The target was a phycobilisome protein from Bacillaceae.

Target sequence: MNLLEKEKIVEKLFVRFYEEYPDLERFGENGKKRTKEDINYHFQYMETAYSLLNKKVFHDYIIWLSEVLETRGVGRQLLYINLEWIAQELQVLDETEEIGFFLEILAEGMELIKSSNQGE

Starting nanobody binder, numbered sequentially along the chain: QVQLVESGGGLVQAGGSLRLSCAASGSTFTFLYMGWYRQAPGKQREVVATSYSSGVLLYADSVKGRFTISRDNDKNTVDLQMNNLKPEDTADYYCRAMETNPRLRYKSYWGQGTQVTVSS

Computed backbone of the complex, before any changes:
């Protein structure tokens, strides 16, 4: 995945988060920095999982982050939505092995978050 | 090898309903996802709805609450129930199925398309 495509998606989703979830403004400018960093980290962990051919890299990251966001009162549902939005953006890109791998682990990550909500 | 056959398109008045169906045949029936894309004349192709093998369903914002995707793994079919149709839904609708990754081989197969026309 090229850097320009990733940067466009990150910026697009950052803007969308604050448009659709204006209550996030309560976390201030530090919250905005964190939101953008988290989207970049999702891509970084997916890229690392792909380079190592090891889905556990992304799965463990998602499980950990889901717990952190819940504990901080942000809510793990926002992580689910972020993964959903990334998958939506990737589904219209040119097909590559990397994009296919990302779509697979994103869908698995969304299920891991959903299982946690059901009283794991 | 894999073939996708779409059916159910046609002409319908605004407010009406149509059900699209896509049947997959071939040697491999394990798909990461199956779904529907559409393309209106002069516009870019967009994702409408996708059903992932994990159970995750993704919808375009413009169709949420009106369209329902369903998948039958026994019949290897994916259907799109389209309710409350609008003239803006007029497009060629394409079925897509992406194989799972036994060795990082993510390959999509596309149907030939079925035309949906929604008249005012």

All structures and binding effects described here were computed rather than measured, and would need to be confirmed by experiment.

## Trial 1

The binder swap V56I, in CDR2, left predicted affinity essentially unchanged and was not kept. Valine packed against target M110, and the larger isoleucine also reached target E111, with no evident benefit.

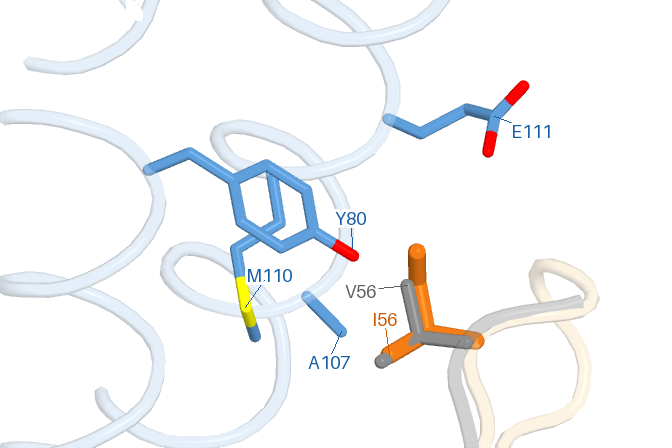
Binder V56I near target A107, M110 and E111, with the old side chain in gray, the new one in orange and target residues in blue. These views use one predicted model apiece and draw its polar contacts as dashes; the text counts only contacts that most of the models share.

## Trial 2

Y106R, in CDR3, sharply decreased predicted affinity and was discarded. The tyrosine had lain against target E97, G100, F101 and E104 and hydrogen-bonded to E104. With arginine, the binder could not be placed reliably. A positive charge might seem suited to these glutamates, but it apparently could not replace the broad aromatic surface.

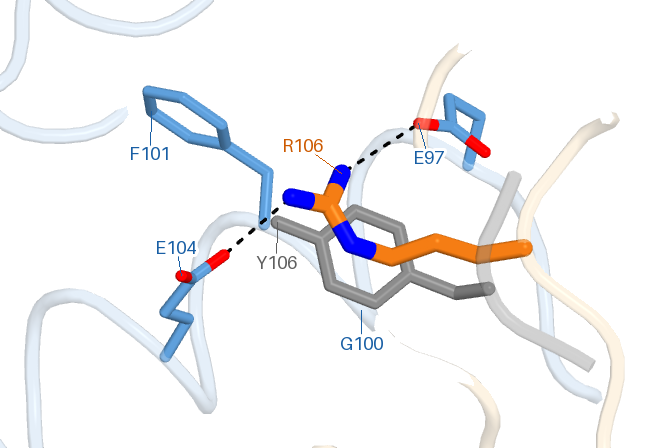
Binder Y106R with target E97, G100, F101 and E104.

## Trial 3

Predicted affinity decreased with Y52F/L104Y, and neither swap was retained. In CDR2, phenylalanine lost the tyrosine's hydrogen bond and packing with target Q91, resting instead on target L103 and A107. In CDR3, Y104 kept the leucine's contact with target L53 and added F101. Binder V47 also lost contact with target V92. The trial did not separate the two swaps' effects.

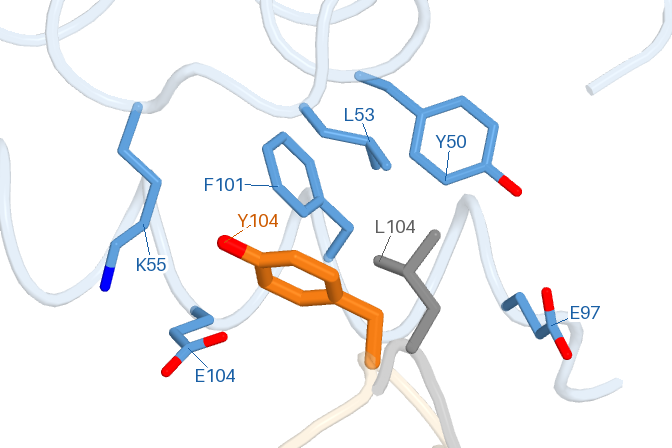
Binder L104Y with target L53, E97, F101 and E104.

## Trial 4

L58I/L104G increased predicted affinity and became the best design so far. In CDR2, L58 had packed on target E84, whereas isoleucine also reached Q88 and M110. In CDR3, glycine gave up the contact with target L53. Elsewhere, binder K64 formed a salt bridge with target E84, binder Y37 packed against target Q91, and binder R105 met target E97. The branched isoleucine may have fitted the helical surface better, or glycine may have let the loop settle, but neither was tested alone.

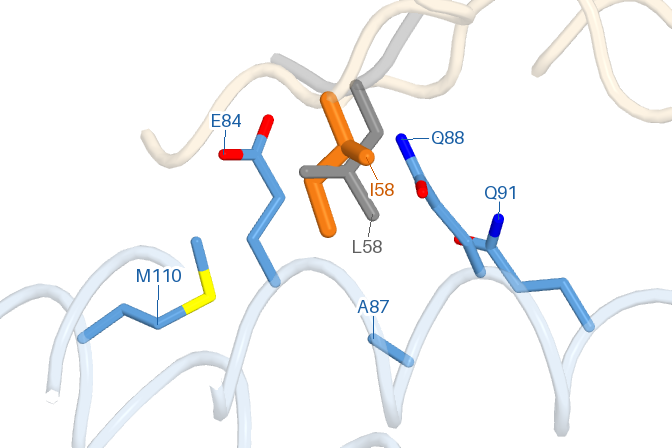
Binder L58I with target E84, A87, Q88, Q91 and M110.

## Trial 5

The CDR2 pair S54G/Y59R caused a large decrease in predicted affinity and was dropped. S54 had only grazed target A107 and E111, while the backbone of Y59 hydrogen-bonded to target Q88. The variant had no dependable binding pose. Added flexibility at 54 or a new charge at 59 could have unsettled the loop, though the contacts did not establish a cause.

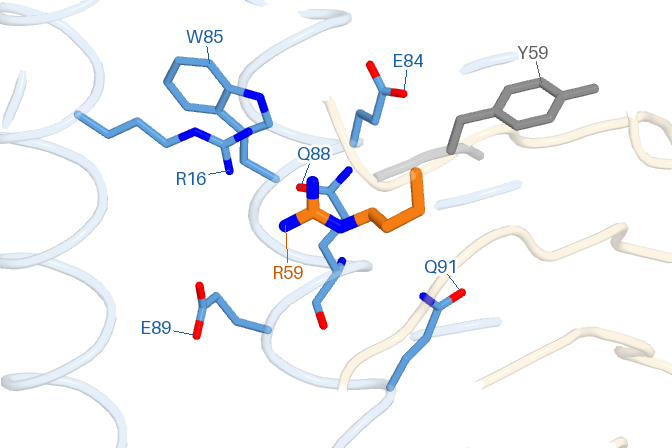
Binder Y59R, laid onto the earlier design's pose, with target R16, E84, Q88 and E89.

## Trial 6

With Y52R in CDR2, predicted affinity decreased steeply, so the tyrosine stayed. In the best design so far, it hydrogen-bonded to target Q91 and packed on L103 and A107. Arginine left the binder's placement uncertain, plausibly because a flexible, charged side chain suited this nonpolar patch poorly.

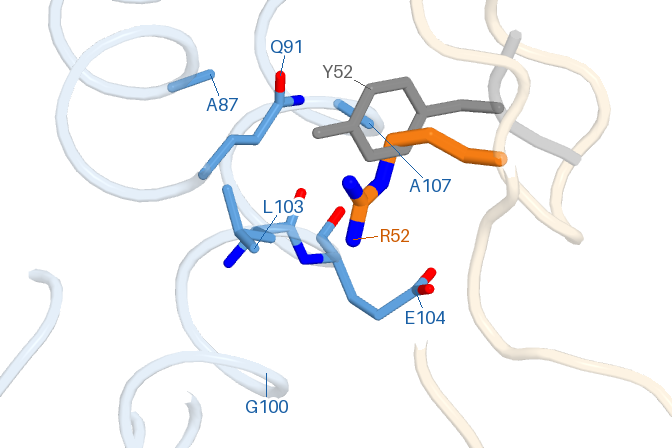
Binder Y52R with target Q91, L103 and A107.

## Trial 7

S54N, in CDR2, increased predicted affinity and was carried forward alongside L58I/L104G. Serine had made only glancing contact with target A107 and E111. Asparagine packed on A107 and hydrogen-bonded to its backbone, suggesting that the longer amide side chain reached a partner that serine could not.

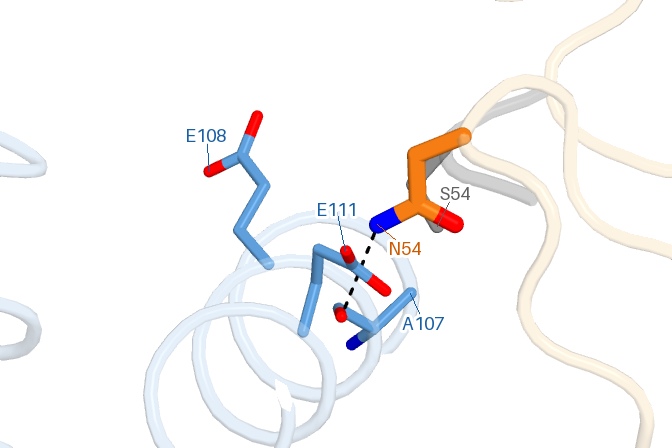
Binder S54N with target A107, E108 and E111.

## Trial 8

V56I/K107R made no appreciable difference to predicted affinity and was not adopted. Isoleucine in CDR2 again added target E111 to the existing M110 contact. At binder position 107 in CDR3, arginine merely brushed target E95, as lysine had, so exchanging one positive side chain for another created no firm interaction.

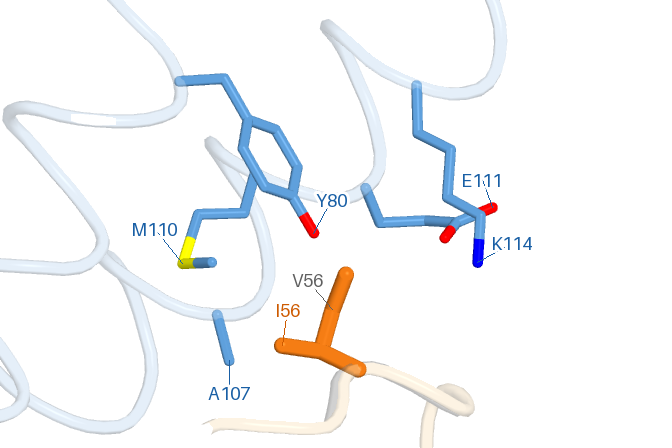
Binder V56I with target Y80, M110, E111 and K114.

## Trial 9

Y52I/V56F, both in CDR2, greatly decreased predicted affinity and was set aside. Y52 had engaged target Q91, L103 and A107, and V56 had rested on target M110, but the variant gave no reliable complex. Removing the ring at 52, crowding the site at 56, or both could have been responsible.

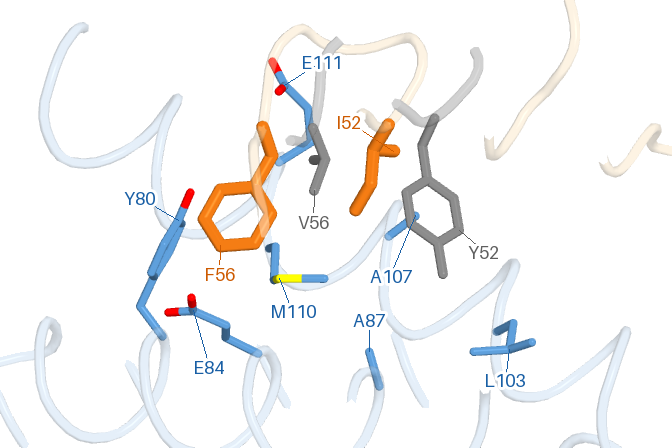
Binder Y52I/V56F with target A87, L103, A107, M110 and E111.

## Trial 10

Predicted affinity held about level with Y52F/K107R, and the best design so far stood. Phenylalanine in CDR2 lost the hydrogen bond to target Q91 but preserved the packing on L103 and A107. Arginine in CDR3 remained at the fringe of target E95. The result suggested that the hydroxyl of Y52 was dispensable.

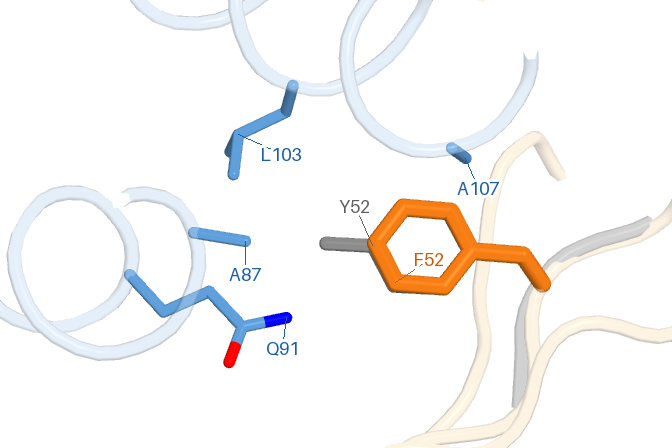
Binder Y52F with target A87, Q91, L103 and A107.

## Trial 11

S108I, in CDR3, produced a large decrease in predicted affinity and was not kept. Serine had hydrogen-bonded to target E95 through both its backbone and its side chain, whereas isoleucine only packed against it. Binder Y37 lost its packing on target Q91, and binder M98 shifted from target L103 to G100. A bulky nonpolar group probably displaced this polar anchor and disturbed nearby contacts.

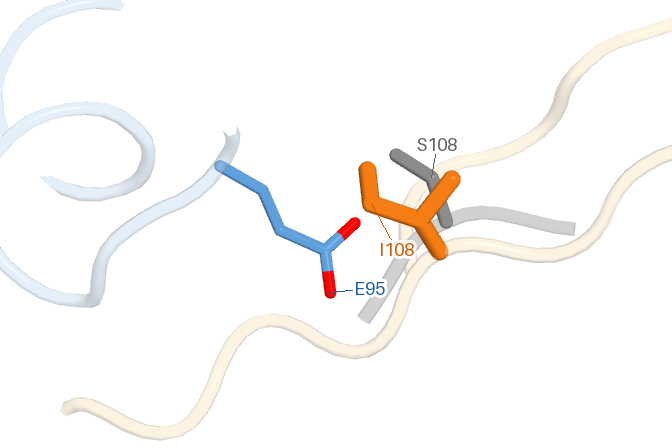
Binder S108I with target E95.

## Trial 12

The CDR1 swap L32G decreased predicted affinity, and leucine was retained. It had packed against target E104, while glycine made no stable contact. Binder M98 gained a contact with target G100, which apparently did not compensate. Leucine probably contributed by covering the nonpolar stem of the glutamate.

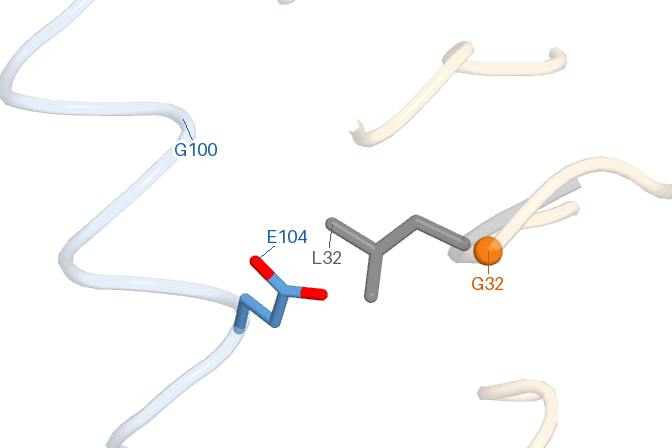
Binder L32G with target G100 and E104.

## Trial 13

Y106M/K107R, both in CDR3, decreased predicted affinity and was dropped. Methionine kept only the contact with target G100, losing E97, F101 and E104, including the hydrogen bond. R107 drifted from target E95, and binder Y37 no longer packed on target Q91. Since K107R had appeared in two neutral pairs, loss of the tyrosine was the likelier cause.

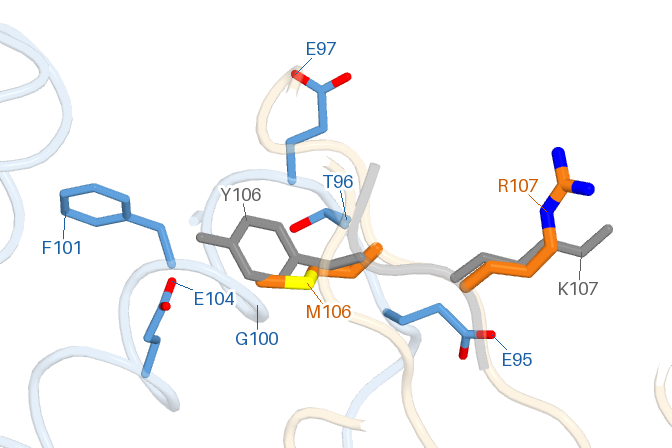
Binder Y106M/K107R with target E95, E97, G100, F101 and E104.

## Trial 14

Y52F alone left predicted affinity about the same and was not carried forward. The CDR2 ring still packed on target L103 and A107 without the hydrogen bond to Q91, implying that the ring mattered more than its hydroxyl. This also pointed toward L104Y as the liability in trial 3, although that trial used an earlier design.

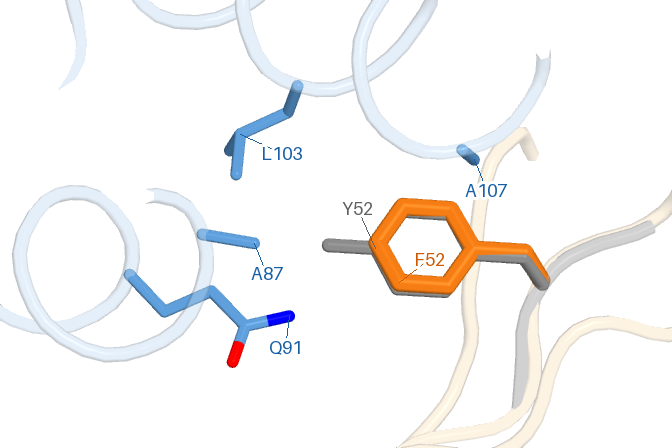
Binder Y52F with target A87, Q91, L103 and A107.

## Trial 15

With L32F/Y106I, predicted affinity decreased markedly, and both swaps were discarded. Phenylalanine in CDR1 packed on target E104, as leucine had. Isoleucine in CDR3 retained only target G100 from the tyrosine's broad footprint. Binder Y33 gained contact with target Q91, but the salt bridge from binder K64 to target E84 disappeared. The outcome fitted the earlier replacements of Y106, though L32F may have contributed.

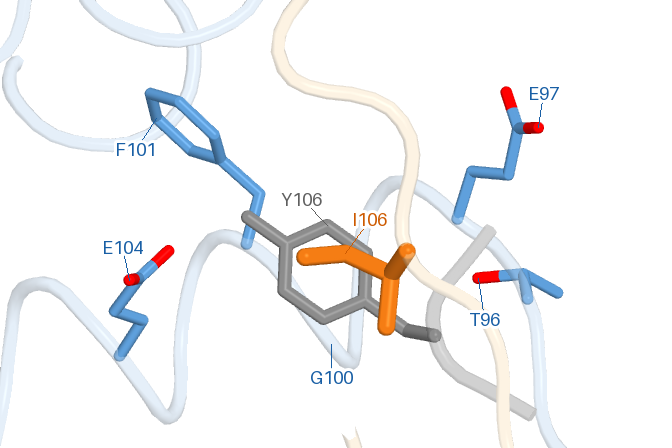
Binder Y106I with target E97, G100, F101 and E104.

## Trial 16

Y52L/S108G strongly decreased predicted affinity and was not adopted. The swaps removed the CDR2 ring that lay on target L103 and A107 and the CDR3 hydroxyl that bonded to target E95. No trustworthy pose emerged. Other swaps at both positions had been costly, so either change could have accounted for the decrease.

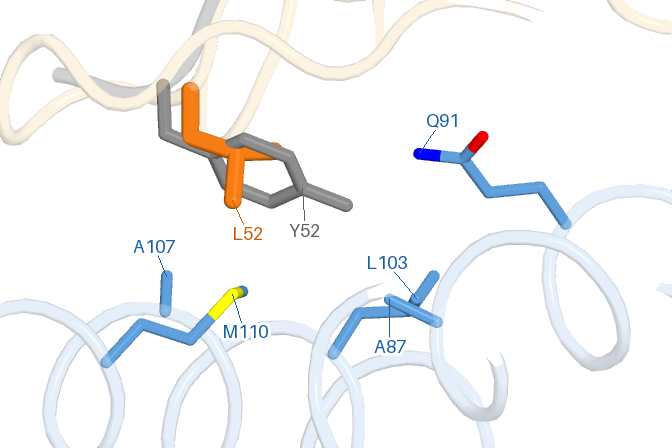
Binder Y52L with target Q91, L103 and A107.

## Trial 17

P102G, in CDR3, had little effect on predicted affinity and was not kept. Neither proline nor glycine made lasting contact with the target. Binder M98 lost its packing on target L103, but the added loop flexibility appeared to be tolerated.

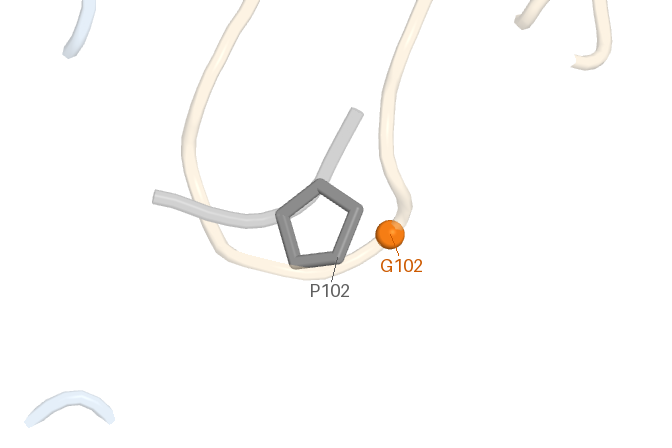
Binder P102G, with no target residue close enough to be drawn.

## Overall design and target preferences

The best design overall came from trial 7 and carried S54N/L58I/L104G. Its predicted affinity was much higher than that of the starting nanobody, and its interface was modelled with confidence.

Final sequence: QVQLVESGGGLVQAGGSLRLSCAASGSTFTFLYMGWYRQAPGKQREVVATSYSNGVLIYADSVKGRFTISRDNDKNTVDLQMNNLKPEDTADYYCRAMETNPRGRYKSYWGQGTQVTVSS

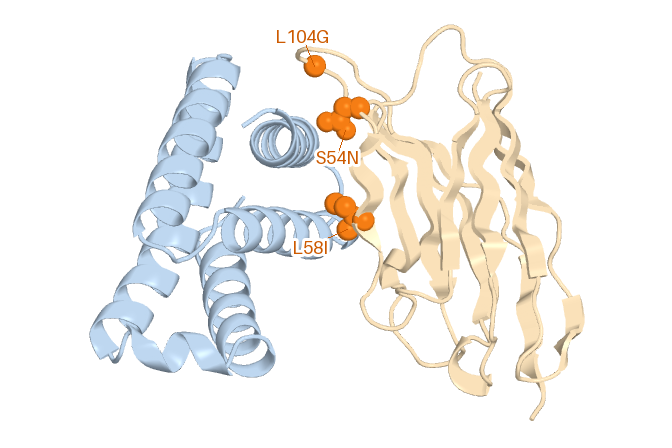
The final complex, with the target in pale blue, the binder in pale orange and side chains that differ from the start as orange spheres.

The predictions favored aromatic side chains at two sites on the target's helices. Binder Y106 covered target E97, G100, F101 and E104, and every variant that replaced it fared worse. Binder position 52 accepted tyrosine or phenylalanine against target L103 and A107. Small polar residues were favored at two other sites: binder S108 at target loop residue E95, and binder N54 at the backbone of target A107.

Aliphatic packing supported these anchors, with binder L32 on target E104 and valine or isoleucine at binder 56 on target M110. Binder I58 and G104 were favored as a pair. Binder Y37, T50 and R96 hydrogen-bonded to target Q91, and binder D61, K64 and R96 formed salt bridges with target R16, E84 and E95, respectively, although none of these binder residues was varied.

The predictions argued against losing either aromatic ring, placing a bulky nonpolar residue at binder 108, or removing the side chain at binder 32. Despite the target's many glutamates, no variant that introduced arginine increased predicted affinity. The modelled surface favored flat aromatic packing and well-placed hydrogen bonds over added positive charge.